# Reading an antibody interface with a Vibrio DUF3077 protein

The starting design is an antibody Fv that sits against a largely helical surface of a DUF3077 domain-containing protein from Vibrio. All structures and binding changes here are a computational model's predictions, not observations.

Target: MSSENKGSISLLGSSTTHDRNLAVACALELIKADLNSTASHVGNRLDKHMSELSRYADKIETALNKK

Starting design: VH: QVQLQESGPGLVKPSETLSLTCAVSGYSILGMYLWGWIRQPPGKGLEWIGSILLVELTVYNPSLKSRVTISVDTSKNQFSLKLSSVTAADTAVYYCAGLPIMDGSFSNWGQGTLVTVSS VL: QSVLTQPPSVSAAPGQKVTISCSGSSSNIGRYDVSWYQQLPGTAPKLLIYDNNKRPSGIPDRFSGSKSGTSATLGITGLQTGDEADYYCGTHDTGTNSVFGGGTKLEIK

H: marks heavy-chain residues and L: light-chain residues, while unprefixed residues belong to the target. Numbering is sequential along each chain.

The heavy chain supplies hydrophobic contacts. H:Met32 lies against Leu30, Ile31 and Tyr56, while H:Leu53, H:Leu54, H:Leu57 and H:Val59 together cover Cys26, Glu29, Leu30, Ile60 and Leu64. H:Ile101 meets Ile60, and H:Met102 meets Arg55 and Tyr56. Near the target's C-terminus, L:Tyr32, L:His92 and L:Asn97 form hydrogen bonds.

Each candidate is made from, and compared with, the current lead, initially this design.

## H:Tyr27 to Pro, H:Val55 to Ile, H:Val59 to Leu, H:Met102 to Ile

How do these mutations fare together?

Result: The candidate ranks lower and is dropped. H:Leu59 and H:Ile102 keep their predecessors' partners, and H:Pro27 and H:Ile55 remain without lasting contacts. Elsewhere, H:Leu34 loses Ala63 and H:Leu57 loses Cys26. Looser packing may be responsible, but no single mutation can be blamed.

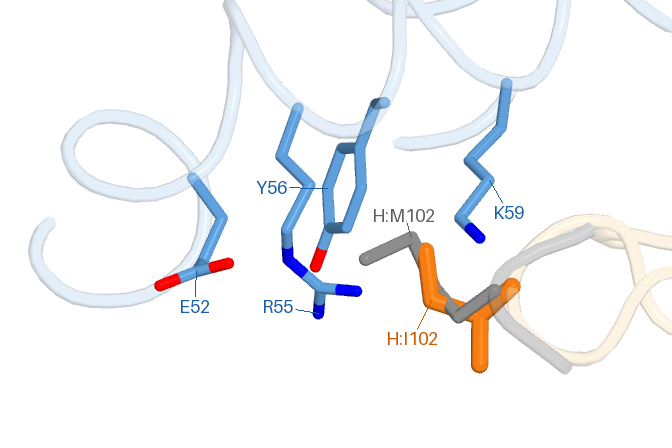
H:Met102 to Ile near Arg55 and Tyr56, with the old side chain gray, the new one orange and target residues blue. Throughout, dashed lines are the polar contacts of just the one model drawn; the text counts only contacts that most of the models share.

## H:Met32 to Ala

What does a small side chain do here?

Result: It is predicted to impair binding severely, so methionine stays. Alanine retains Leu30 but loses Ile31 and Tyr56. The pose shifts, H:Ile101 picks up Lys59, and L:Tyr32 loses its hydrogen bond to the Lys67 backbone. Methionine's long, flexible chain probably ties this hydrophobic patch together.

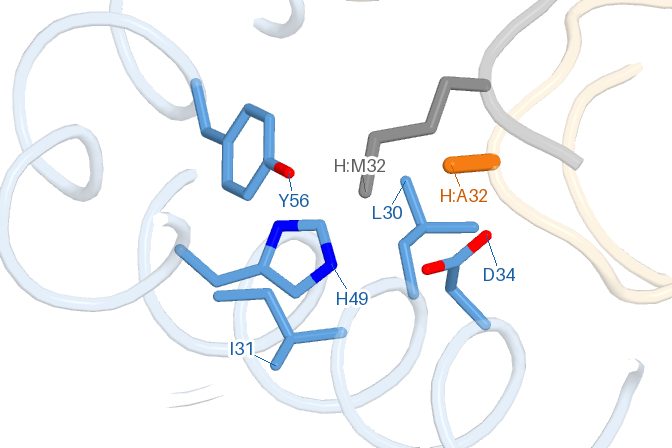
H:Met32 to Ala beside Leu30, Ile31 and Tyr56.

## H:Leu30 to Asn, H:Met32 to Ile, H:Glu56 to Ile, L:His92 to Phe

What follows when polarity changes at several sites?

Result: The candidate ranks far lower and is discarded. The model cannot place it reliably, so explanations are tentative. H:Leu30 and H:Glu56 only graze the target in the lead. More plausibly, isoleucine lacks methionine's reach, or phenylalanine's inability to replace histidine's hydrogen bonds to Thr62 and Asn65 matters.

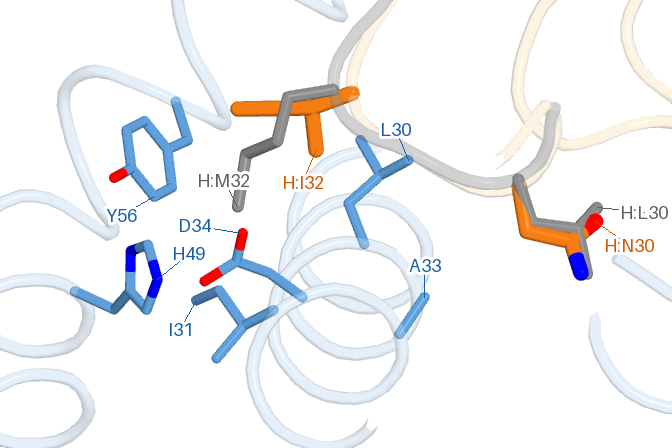
H:Met32 to Ile and H:Leu30 to Asn, overlaid on the earlier pose near Leu30, Ile31 and Tyr56.

## H:Tyr27 to Met, H:Leu57 to Phe, H:Ile101 to Gly, L:Tyr32 to Gly

How does the interface respond to this redistribution of bulk?

Result: The mutations are expected to reduce affinity sharply and are not kept. No dependable pose emerges. The glycines remove side chains that met Ile60 and Thr62, and phenylalanine might crowd Cys26 and Leu64, but these effects cannot be separated.

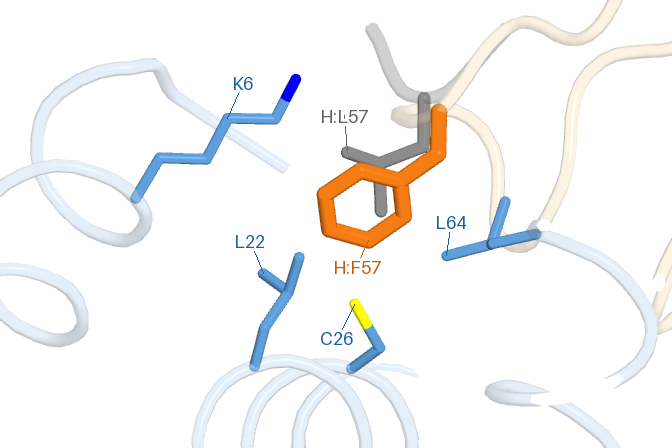
H:Leu57 to Phe, overlaid on the earlier pose near Cys26 and Leu64.

## H:Tyr27 to Asp, H:Leu30 to Phe, H:Leu54 to Phe, L:Asp93 to Lys

What comes of these rings and charges?

Result: The set is predicted to be very harmful and is dropped, its pose uncertain. Only H:Leu54 is firmly engaged beforehand, against Cys26, Glu29 and Leu30. A rigid ring may fit poorly there, though the other mutations could contribute.

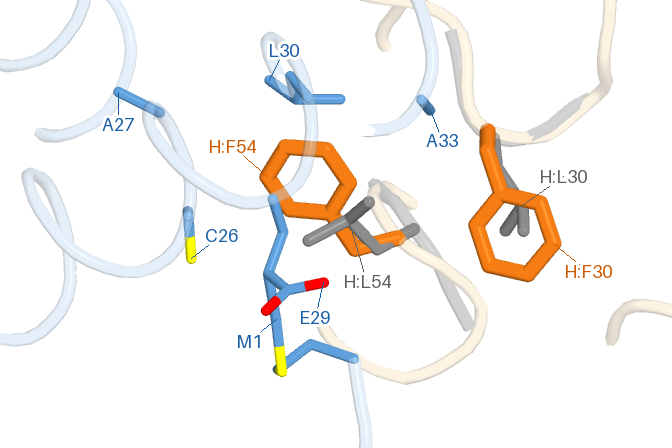
H:Leu54 to Phe and H:Leu30 to Phe, overlaid on the earlier pose near Cys26, Glu29 and Leu30.

## H:Val55 to Trp

What happens when a non-contacting residue grows?

Result: The modelled interface improves, and this becomes the current lead. Tryptophan reaches Lys6, Ile9 and Glu29 and hydrogen-bonds to the Gly7 backbone. H:Leu53 also gains Cys26 and Leu64, and H:Glu56 bonds to Ser8. The large indole, with its NH donor, apparently engages an N-terminal stretch beyond valine's reach.

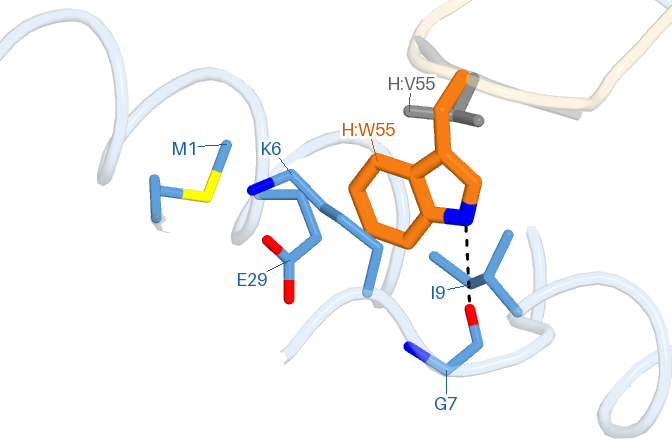
H:Val55 to Trp near Lys6, Gly7, Ile9 and Glu29, with the old binder overlaid on the new pose.

## H:Leu53 to Ile, H:Leu54 to Ile, H:Val59 to Arg, L:Thr96 to Ala

How does this remodelling of mainly CDR-H2 rank?

Result: It ranks much lower and is set aside. Its placement is unresolved. Isoleucine branches closer to the backbone than leucine, which may disturb the fit around Cys26 and Leu30, while arginine brings charge to a nonpolar contact with Leu64.

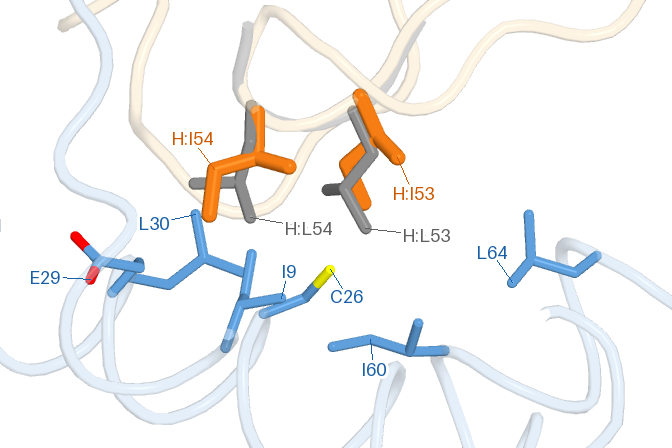
H:Leu53 to Ile and H:Leu54 to Ile near Cys26, Leu30, Ile60 and Leu64.

## H:Leu30 to Ser, H:Ile101 to Val

What is the effect of trimming both side chains?

Result: Trimming is predicted to impair binding, leaving the lead unchanged. H:Ser30 brushes Leu30 and Ala33, as leucine did, while H:Val101 meets Lys59 instead of Ile60. That lost hydrophobic contact is a plausible cause, though it is not isolated.

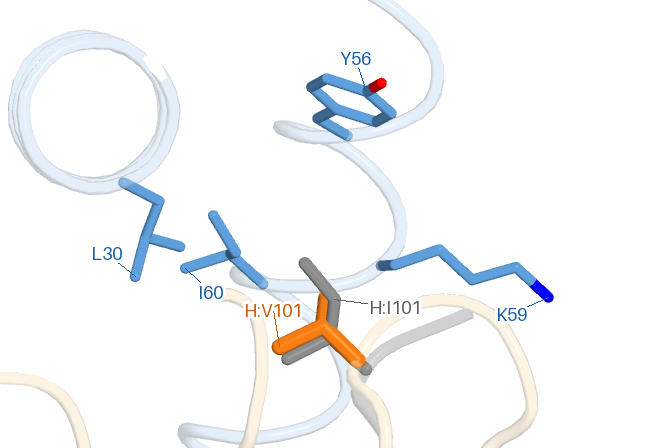
H:Ile101 to Val near Lys59 and Ile60.

## L:Tyr32 to Glu

How does an acid compare with the aromatic ring?

Result: Glutamate is expected to reduce affinity greatly, so tyrosine stays. The model finds no trustworthy arrangement. Tyrosine rests against Thr62 in the lead, and a flexible, charged side chain probably cannot replace its broad surface.

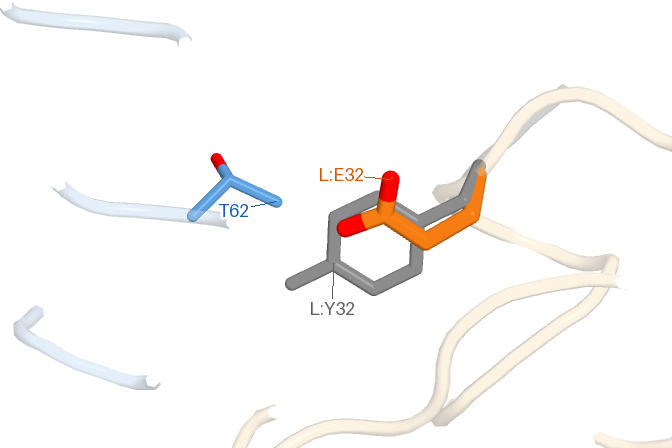
L:Tyr32 to Glu, overlaid on the earlier pose beside Thr62.

## H:Pro100 to Ser, H:Met102 to Pro

What does moving a proline along CDR-H3 do?

Result: The pair is predicted to improve binding and becomes the current lead. H:Pro102 keeps Tyr56 and trades methionine's packing against Arg55 and Lys59 for a backbone hydrogen bond to Arg55. H:Ser100, like its predecessor, has no persistent contact. H:Tyr27 now bonds to Asp34 and touches Ser37, although some CDR-H2 contacts lapse, including H:Trp55 with Glu29. A reshaped loop may seat the antibody better.

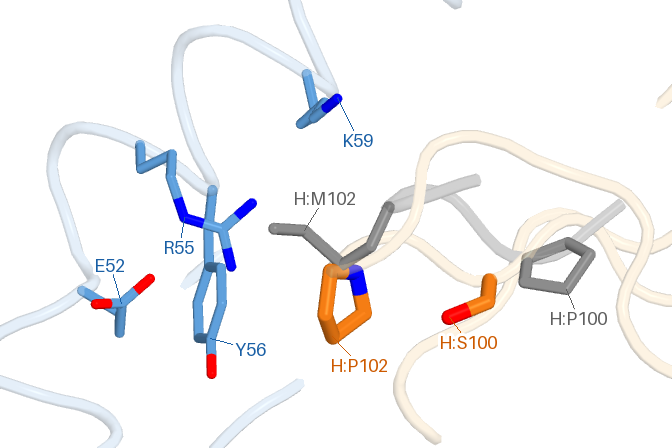
H:Met102 to Pro and H:Pro100 to Ser near Arg55, Tyr56 and Lys59.

## H:Leu99 to Pro

What about a proline earlier in that loop?

Result: This candidate ranks far lower and is dropped, with no reliable pose. Leucine only grazes Ala63, so contacts explain little. Proline restricts the backbone and removes its NH, which may distort CDR-H3.

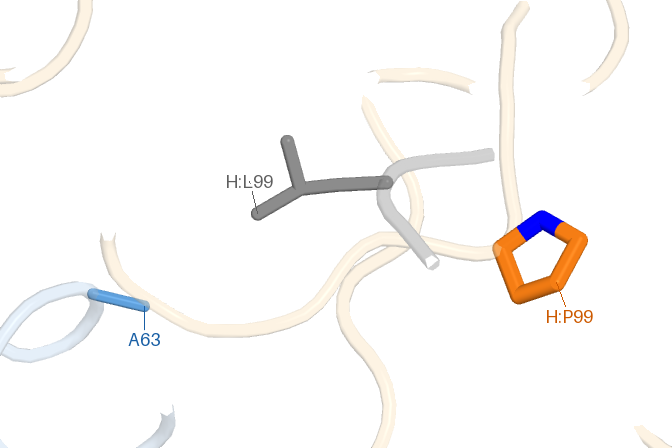
H:Leu99 to Pro, overlaid on the earlier pose near Ala63.

## H:Val59 to Phe, L:Asn97 to Leu

How do greasier residues fare near the target's tail?

Result: They are predicted to be strongly harmful and are not kept. The binding geometry becomes uncertain. Leucine's side chain cannot reproduce asparagine's hydrogen bonding around Ala63 and Asn65, and phenylalanine may crowd Leu64. Either could account for the decline.

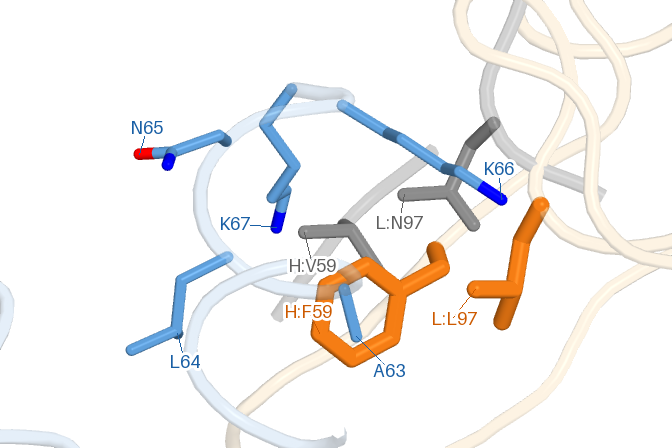
H:Val59 to Phe and L:Asn97 to Leu near Ala63, Leu64 and Asn65.

## L:His92 to Gln

What changes when one polar residue replaces another?

Result: The modelled interface deteriorates, so the lead stands. Glutamine still touches Thr62 but loses histidine's hydrogen bonds to the Thr62 backbone and Asn65. A new bond from the L:Thr94 backbone to Asn65 apparently does not compensate.

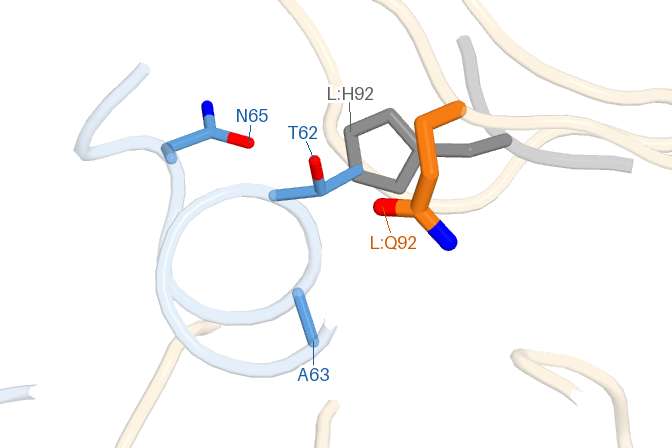
L:His92 to Gln near Thr62 and Asn65.

## H:Glu56 to Gly, H:Asp103 to Lys, H:Gly104 to Ala, L:Tyr32 to Trp

What follows from these changes in charge and size?

Result: The candidate ranks far lower and is discarded, without a credible pose. H:Lys103 might repel nearby Lys59, and tryptophan might disrupt tyrosine's fit against Thr62 and its bond to the Lys67 backbone. Neither idea is tested separately.

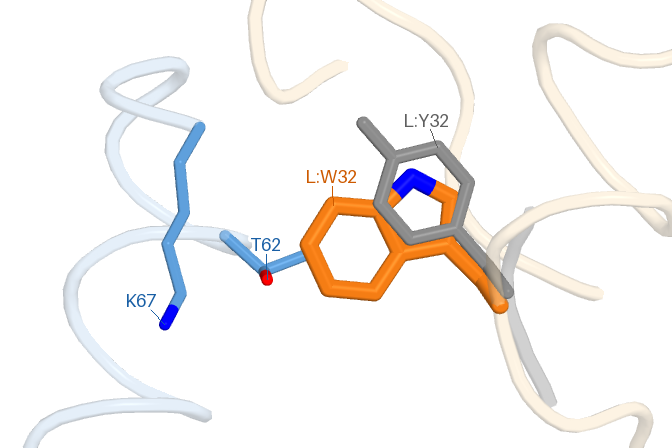
L:Tyr32 to Trp, overlaid on the earlier pose near Thr62 and Lys67.

## H:Leu34 to Ile, H:Leu57 to Ile, L:His92 to Gln, L:Gly95 to Lys

How does the glutamine behave in this company?

Result: The combination is expected to enhance affinity and becomes the current lead. This time L:Gln92 bonds to the Thr62 backbone, and the L:Asp93 backbone takes up Asn65. H:Ile57 keeps Leu64, H:Ile34 only skims Ala63, and L:Lys95 makes no sustained contact. Since glutamine alone ranks lower, its companions evidently matter, but the contacts do not show which.

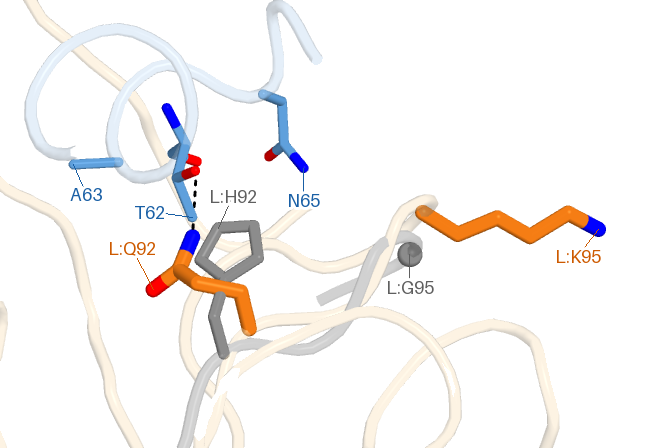
L:His92 to Gln and L:Gly95 to Lys near Thr62 and Asn65.

## H:Ile101 to Leu

Does the position of the branch matter here?

Result: The mutation is predicted to be harmless but no better, so isoleucine stays. Both residues meet Leu30, Tyr56 and Ile60, suggesting that hydrophobic size counts more than branching. H:Leu53 loses Leu64 and H:Pro102 loses Tyr56 without evident cost.

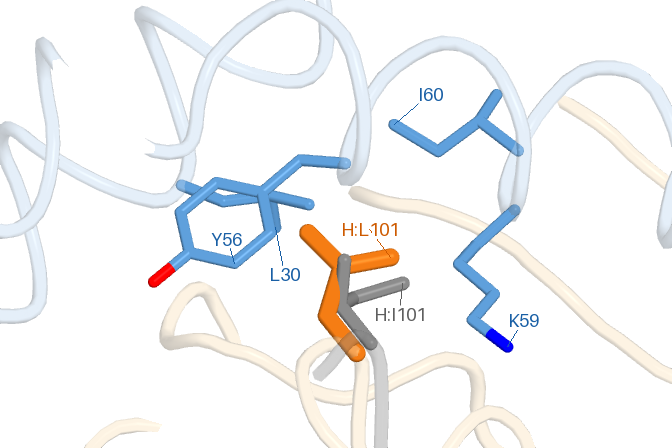
H:Ile101 to Leu near Leu30, Tyr56 and Ile60.

## The final design

The best design carries H:Ile34, H:Trp55, H:Ile57, H:Ser100, H:Pro102, L:Gln92 and L:Lys95. It ranks far higher than the start, with a confidently predicted interface.

Final design: VH: QVQLQESGPGLVKPSETLSLTCAVSGYSILGMYIWGWIRQPPGKGLEWIGSILLWEITVYNPSLKSRVTISVDTSKNQFSLKLSSVTAADTAVYYCAGLSIPDGSFSNWGQGTLVTVSS VL: QSVLTQPPSVSAAPGQKVTISCSGSSSNIGRYDVSWYQQLPGTAPKLLIYDNNKRPSGIPDRFSGSKSGTSATLGITGLQTGDEADYYCGTQDTKTNSVFGGGTKLEIK

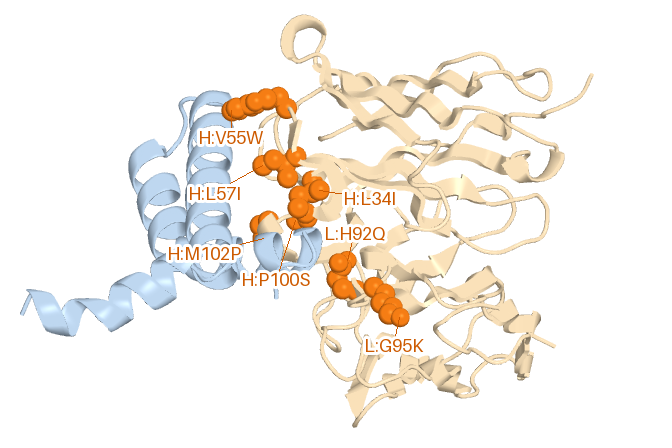
The final complex, with the target pale blue, the binder pale orange and mutated side chains as orange spheres.

## What this target wants

The predictions favor hydrophobic cover over Cys26, Leu30, Ile31, Tyr56, Ile60 and Leu64. That means long H:Met32, isoleucine or leucine at H:101, and aliphatic residues at H:53, H:54, H:57 and H:59. H:Trp55 is favored over valine, although its contacts do not persist in the final model.

Around this core, they favor polar partners: H:Tyr27 for Asp34, the H:Pro102 backbone for Arg55, and L:Asp33 and L:Asp51 as salt-bridge partners for Lys59. The stretch from Thr62 to Lys67 suits aromatic L:Tyr32 and hydrogen bonding from L:Arg31, L:Asp93, L:Asn97 and L:92, where glutamine depends on context.

The clearest things to avoid are alanine at H:32, glutamate at L:32 and proline at H:99. Phenylalanine in the CDR-H2 core and nonpolar replacements for the CDR-L3 hydrogen bonders also look unfavorable, though that evidence comes only from combined mutations.